# Side chains at the interface of a minibinder and a DUF6908 protein

The target is a DUF6908 domain-containing protein from Gammaproteobacteria.

Target sequence: MRKTIYETNYDRLIKLGVIAKDGAMPKPYSKSHTNGFMDLVLERVEHMDDVSGNSGIAFSMAHYFRQNGDLCKDPEMVVIVYPALQMVEALTFEQSLPPIYQVVFPEPGKFYPQFRKELNGFLRLWLNNLIDQGHGNNWVENNP

Starting binder sequence: HGLLLIPSSKVEAFLSRLEKIPGWKFVREDEPDAINVRFLNDAGKDGLQVYLSAIDAGKRYRIQLRAASEPALEAKEKVLRINAEM

Computed backbone of the complex, before any changes:
Amino acid sequence: MRKTIYETNYDRLIKLGVIAKDGAMPKPYSKSHTNGFMDLVLERVEHMDDVSGNSGIAFSMAHYFRQNGDLCKDPEMVVIVYPALQMVEALTFEQSLPPIYQVVFPEPGKFYPQFRKELNGFLRLWLNNLIDQGHGNNWVENNP
Amino acid sequence: HGLLLIPSSKVEAFLSRLEKIPGWKFVREDEPDAINVRFLNDAGKDGLQVYLSAIDAGKRYRIQLRAASEPALEAKEKVLRINAEM
Repeated sequence: MRKTIYETNYDRLIKLGVIAKDGAMPKPYSKSHTNGFMDLVLERVEHMDDVSGNSGIAFSMAHYFRQNGDLCKDPEMVVIVYPALQMVEALTFEQSLPPIYQVVFPEPGKFYPQFRKELNGFLRLWLNNLIDQGHGNNWVENNP
Repeated sequence: HGLLLIPSSKVEAFLSRLEKIPGWKFVREDEPDAINVRFLNDAGKDGLQVYLSAIDAGKRYRIQLRAASEPALEAKEKVLRINAEM
């Protein structure tokens, strides 16, 4: 049986070192640096562990840039990992300029099919790009 | 006129304008119900990703952007301006 996008994105998180091969998750705050590219910032988002209607481990992935001194998201996605299933799916997408906020699950057990498709497809492309750029080889934890 | 939306009838014209943005190699990859546009730097690495997803039964596309590097922020601004004009 072919892997779903949720399973292949999980495998991409393993390749990036976000999830250990044994399923262990990263620290509450981590940053990946690779020369010439924007940092990838991960943060644990515990209050979203059950927004899909299934319990998991939610964390944000983000790039930031500054515009006129303001720190802007470009973008941020919150994703949820289901270690027992070896799956991950998108929960939200956010960017600051122009301001956009999208949710997949408006309520536990309900989802927007079009956003689910779009955001998990975008996550695939983002993760592949991060791997290609060499992210995951220089993680820094406990950022002040 | 929707922000980060474009009618399907204007997609090819939009992409043609994106291809003219100087300083990047334009790469188009068609998918079922989506178009992945990649702007590559001189090293062949992605600087800007532009993901177009078909919505409303294929009548429109939603646009998502990611700048992978600081030089790509200028290209991102140009894409946003082109979208706003169309």

Every structure and binding outcome described here is predicted by computation, not measured.

## The loop beside target N129

Binder D46 hydrogen-bonds to target N129 and, through its backbone, to Q133, while lying near the target's like-charged D132. Would D46→T change the predicted binding of the starting design?

Yes, it weakens, so the start remains the running best. T46 keeps the backbone bond, but both this position and binder R66 lose hydrogen bonds to target N129, while binder Q49 gains one. The cost may lie in this reshuffling among neighbors more than in threonine itself.

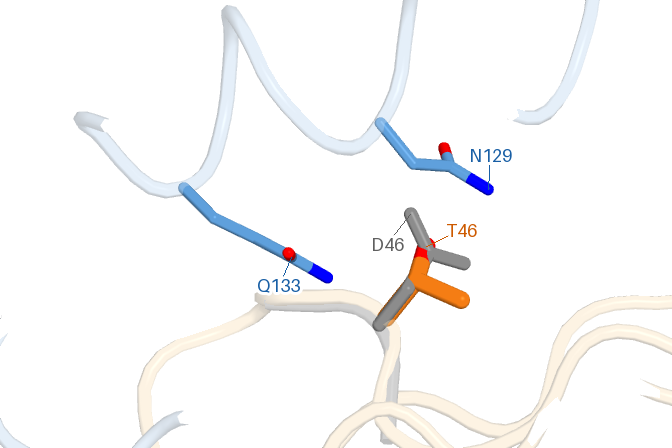
D46→T beside target N129 and Q133, with the old side chain gray, the new one orange and target residues blue. The close-ups each come from a single predicted structure, whose polar contacts are dashed; the text follows the consensus of the predictions, so the two can differ.

## The strands facing the target's helical surface

Binder L65 only grazes target P75 and F122. True or false: L65→M would boost the predicted affinity?

True, it rises, and M65 is carried forward. Methionine also brushes target F93, and neighboring binder Q64 gains contact with F93 and hydrogen bonds to target Q102 and E118. The benefit may be indirect, with a flexible, nonpolar side chain helping the strand settle.

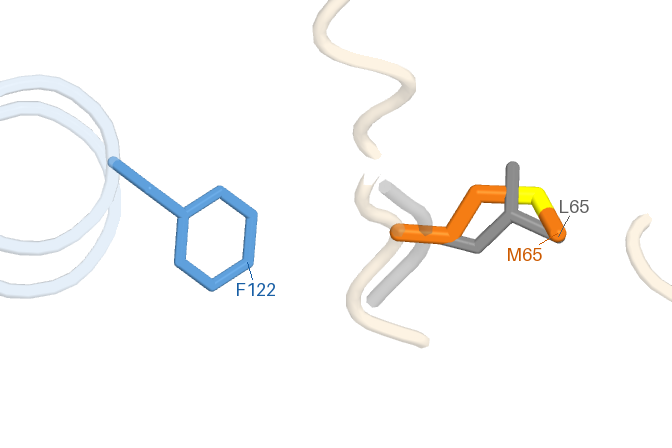
L65→M near target F122.

Binder M65 now lightly touches target P75, F93 and F122. Does M65→E weaken the modelled interaction?

Yes, severely. Glutamate keeps those faint contacts and adds target D74 and Q95. It probably suffers from bringing a charge into largely nonpolar surroundings, with an acidic residue nearby.

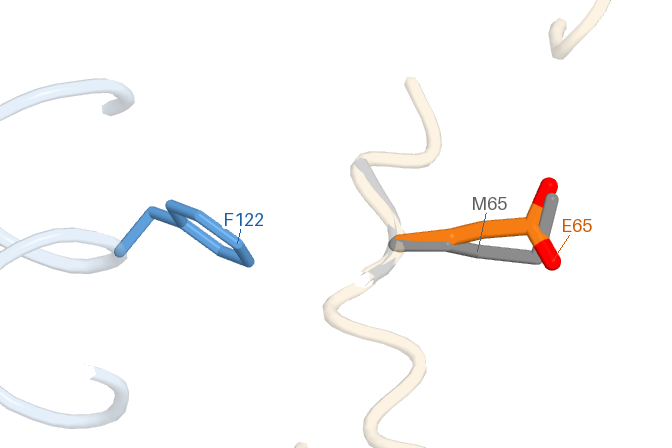
M65→E near target F122.

Binder R66 hydrogen-bonds to target H63 and Q133 and lies against P75, F122 and W126. Would R66→A leave the design binding any differently from the running best?

Yes, it is predicted to bind more strongly, and A66 is kept. Alanine still meets target P75 and W126, while binder Q49 gains contacts with target F122, L125 and the backbone of W126. Arginine's bulk may have cost more than its hydrogen bonds repaid.

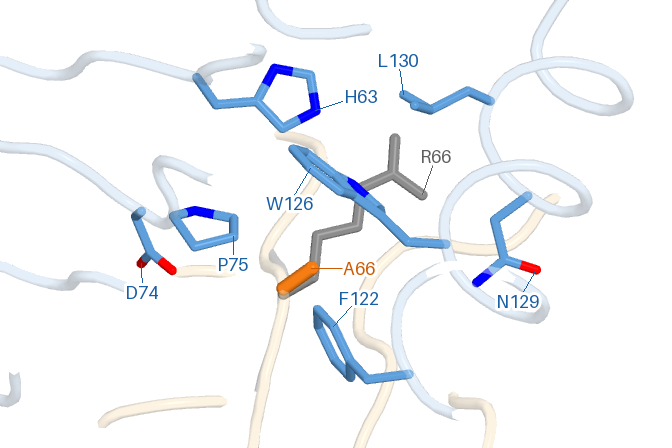
R66→A among target H63, P75, F122 and W126.

Binder A54 makes a backbone hydrogen bond to target Q114. True or false: A54→R would raise affinity?

False; computed affinity stays level, and alanine remains. R54 finds no lasting target contact, which suggests the backbone bond matters little.

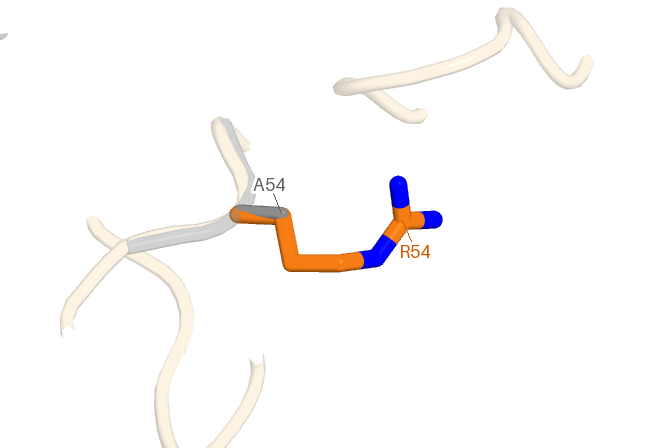
A54→R, with no target residue close enough to draw.

Binder R62 rests against target F115 and forms a salt bridge with target E118. Does R62→Y weaken the interaction?

Yes, predicted binding falls sharply. The design can no longer be placed reliably on the target, so its contacts are unknown. Losing the charge pair and forcing in a rigid ring are both plausible causes.

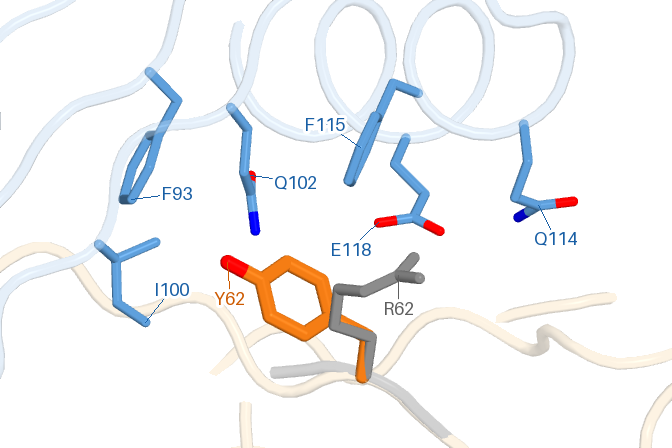
R62→Y laid onto the earlier design's pose, near target F93, F115 and E118.

## The helix beside target P98

Binder L80 leans on target P98. Would L80→S make any difference to binding?

No, essentially none is predicted, and leucine stays. Serine only skims P98, while binder K76 trades a hydrogen bond to the target's L97 backbone for one to Q95. The leucine contact seems to contribute little.

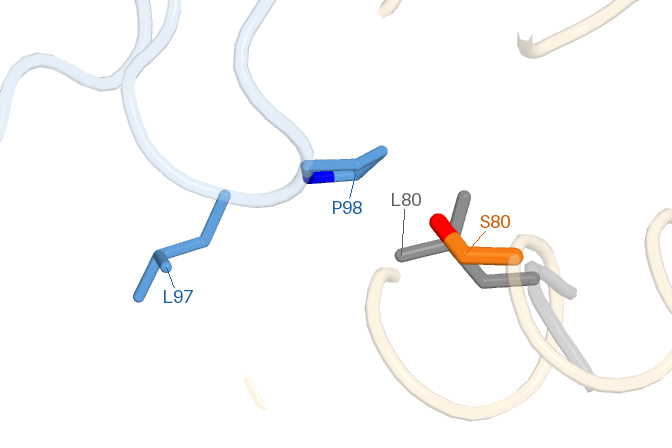
L80→S beside target L97 and P98.

## Along the target's helical surface

In the running best, binder D46 touches target N129 without hydrogen-bonding to it, and its backbone bonds to target Q133. True or false: D46→T would boost affinity in this design?

True, predicted affinity goes up, and T46 joins M65 and A66. Threonine hydrogen-bonds to N129, and binder K45, A66 and S69 gain contacts with target D132, F122 and F37, respectively. A compact, uncharged residue may seat the loop better. The same edit hurt before positions 65 and 66 changed, so its value evidently depends on its surroundings.

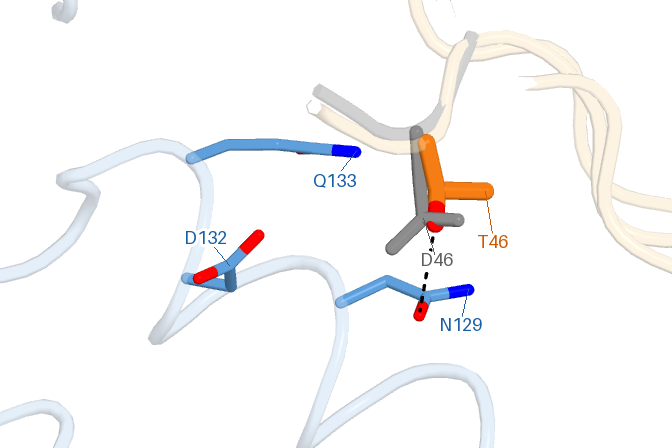
D46→T beside target N129, D132 and Q133.

Binder S53 sits against target E118. Does S53→R weaken the interaction?

Yes, the modelled interaction weakens. Arginine still touches E118 but also meets the positive target K117, and binder Y51 and Q64 lose contacts. Repulsion and crowding are the likely reasons.

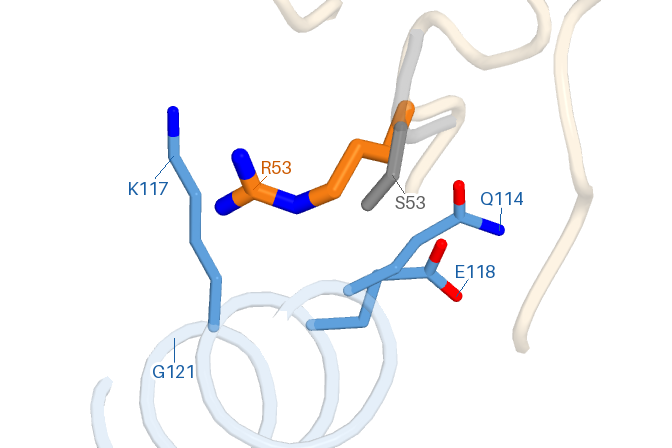
S53→R among target Q114, K117, E118 and G121.

Binder Q64 touches target F93, L119 and F122 and hydrogen-bonds to Q102 and E118. Would Q64→L alter binding relative to the running best?

No, the prediction is much the same, so glutamine stays. Leucine retains both aromatic contacts, and binder S53 gains hydrogen bonds to target Q114 and E118, perhaps offsetting those lost.

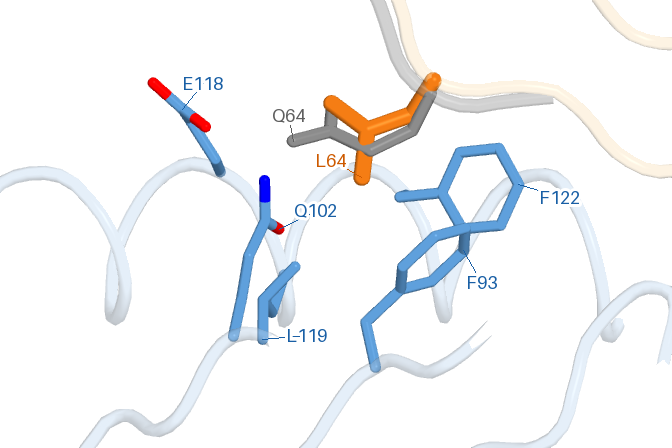
Q64→L among target F93, Q102, E118, L119 and F122.

## Around the rim

Binder L80 still rests on target P98. True or false: L80→N would improve affinity?

False; expected affinity holds steady, and the edit is dropped. Asparagine merely brushes target L97 and P98. As with serine, close nonpolar packing here appears optional.

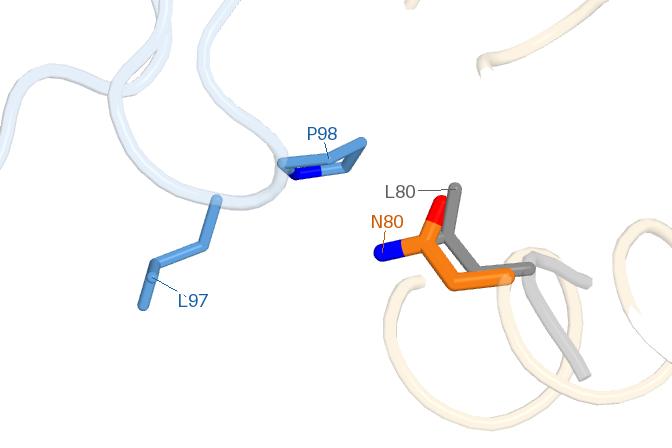
L80→N beside target L97 and P98.

Binder N36, on a strand, contacts target L125. Does N36→L weaken the interaction?

No, it is essentially unaffected in the model, and N36 is retained. Leucine touches the same residue, as binder R38 now does, while binder Q64 loses target L119. Pairing two leucines brings no evident reward here.

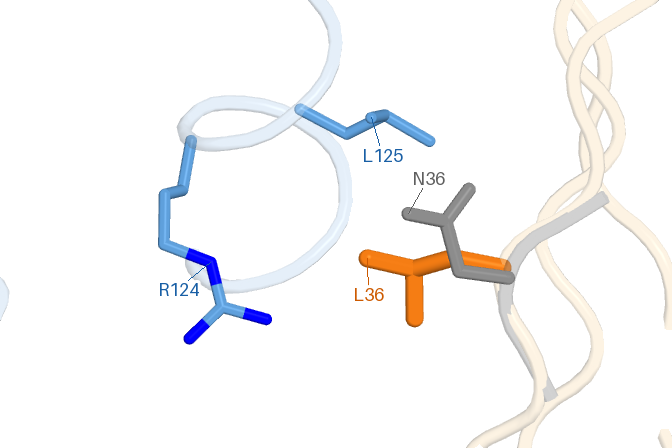
N36→L near target R124 and L125.

Binder K45, in a loop, touches target F37 and D132 and hydrogen-bonds to the latter's backbone. Would K45→L change how the design binds?

No, predicted strength is about equal, and lysine stays. Leucine touches both residues without the hydrogen bond, so a hydrocarbon chain may be enough.

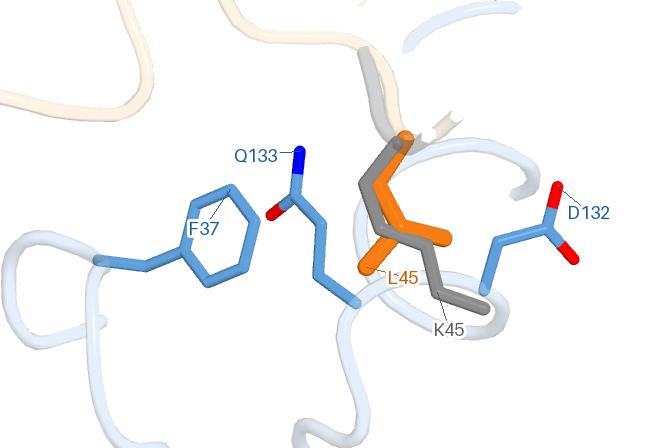
K45→L near target F37, D132 and Q133.

Binder K76, on a helix, forms a salt bridge with target D74. True or false: K76→Q would increase affinity?

False; modelled affinity stays level, and K76 remains. Glutamine hydrogen-bonds to D74, apparently an adequate substitute for the charge pair.

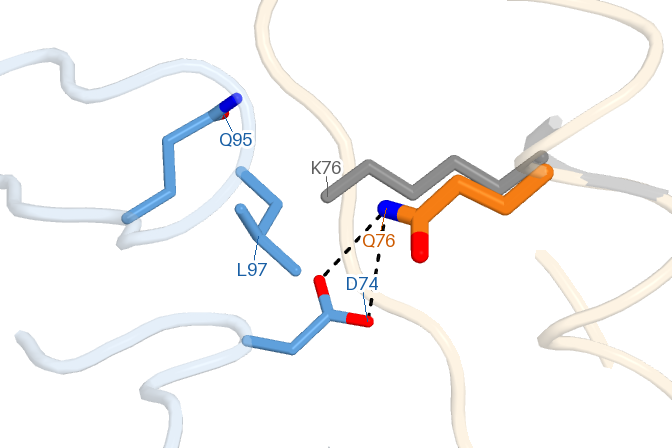
K76→Q near target D74, Q95 and L97.

## Around target Q133 and M38

Binder T46 hydrogen-bonds to target N129 and, by its backbone, to Q133. Does T46→H weaken the interaction?

Yes, predicted binding drops. Histidine keeps the N129 bond but loses the one to Q133, and binder K45 and S69 lose hold of target D132 and F37, respectively. The larger ring probably displaces the loop.

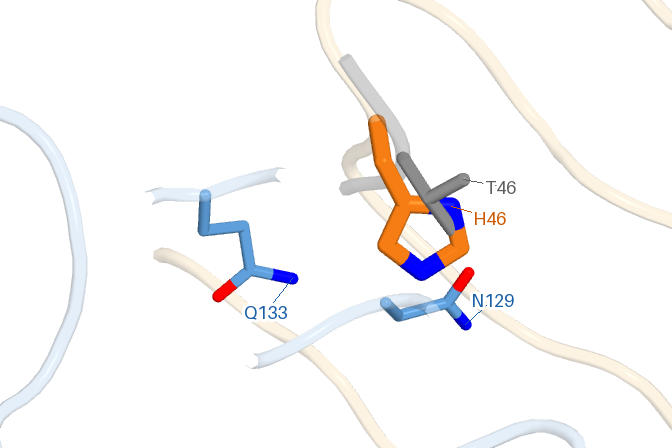
T46→H beside target N129 and Q133.

The running best still has binder T46 bonded to target N129 and Q133. Would T46→V leave it binding any differently?

No, the computed result is about the same, and threonine stays. Valine, similar in shape, keeps the N129 contact and the backbone bond to Q133, though not the hydrogen bond to N129. Read alongside histidine, this suggests that fit matters more than that bond.

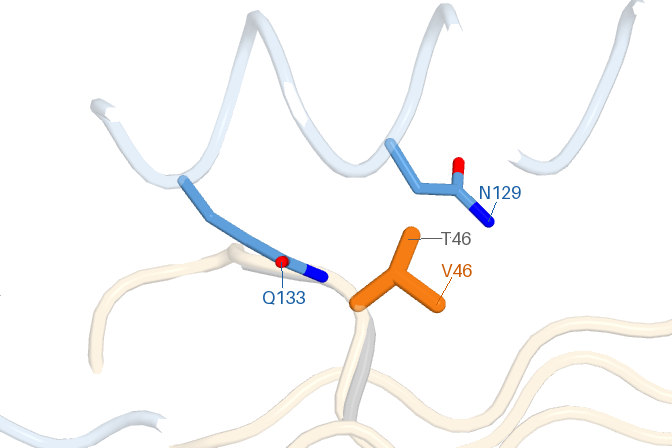
T46→V beside target N129 and Q133.

Binder A68, in a loop, touches target F37 and pairs backbone to backbone with target M38. True or false: A68→Q would boost affinity?

False; predicted affinity is level, and alanine remains. Glutamine preserves the backbone pairing, hydrogen-bonds to target H63 and N129, and reaches W126 and Q133, while binder A66 loses target W126. Lost packing and the cost of stripping water from polar groups may cancel the gains.

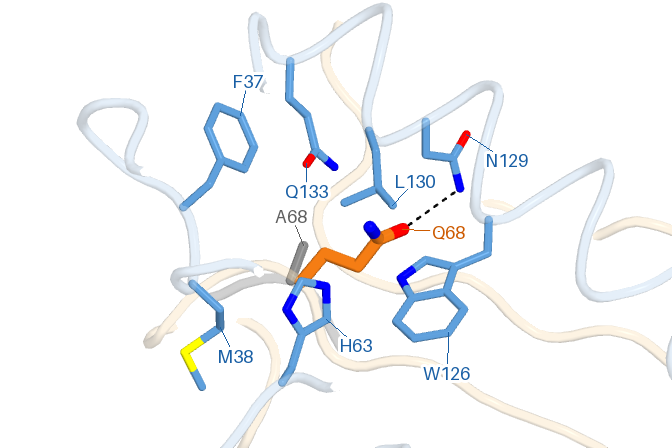
A68→Q among target F37, M38, H63, W126, N129 and Q133.

Binder E70, on a helix, just reaches target M38. Does E70→D weaken the interaction?

No, the prediction hardly moves, and E70 stays. The shorter aspartate has no steady target contact, but there was probably little to lose.

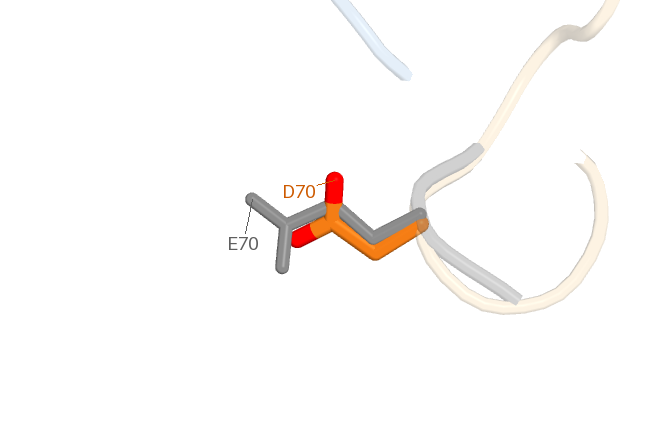
E70→D, with no target residue close enough to draw.

## The strand beside target Q114

Binder I55 lies against target Q114. Would I55→Y change binding?

No, the design is expected to bind about as well, and isoleucine is retained. Tyrosine touches the same residue, and its ring apparently finds nothing more to use.

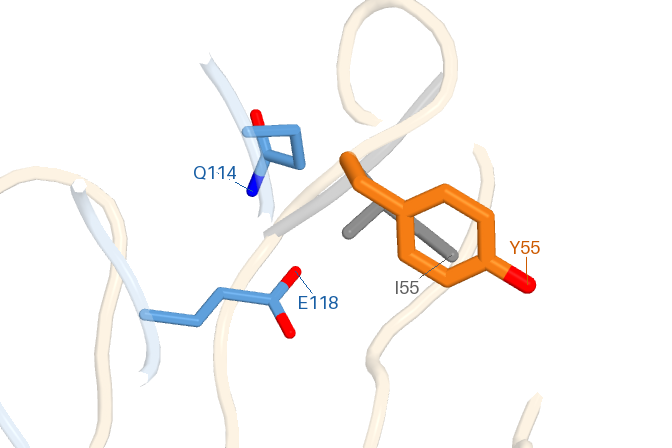
I55→Y near target Q114 and E118.

## The whole interface

The best design overall carries D46→T, L65→M and R66→A. It is predicted to bind far better than the start, with a confidently modelled interface.

Final binder sequence: HGLLLIPSSKVEAFLSRLEKIPGWKFVREDEPDAINVRFLNDAGKTGLQVYLSAIDAGKRYRIQMAAASEPALEAKEKVLRINAEM

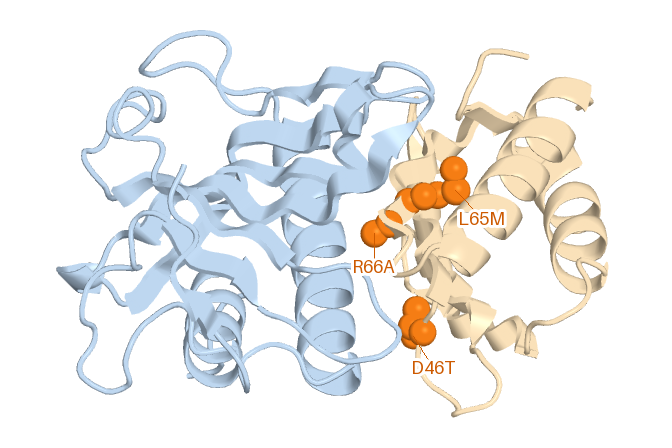
The final complex, with the target pale blue, the binder pale orange and side chains that differ from the start as orange spheres.

The predictions favor binder strands that fit closely against target F93, F122, L125 and W126. On the binder, that means flexible, nonpolar methionine at 65, small alanine at 66, and glutamine or leucine at 64, with R62 paired to target E118. Binder Q49 and Y51 also cover this surface, though neither is tested by an edit. Once M65 and A66 are present, binder position 46 does best with compact, branched threonine or valine, preserving its backbone bond to target Q133.

The predictions disfavor glutamate at binder position 65 and tyrosine at 62 most strongly, followed by arginine at 53 or 66 and histidine at 46. Binder positions 36, 45, 54, 55, 68, 70, 76 and 80 tolerate the edits tried without gaining from them, so extra contacts alone should not be expected to strengthen binding.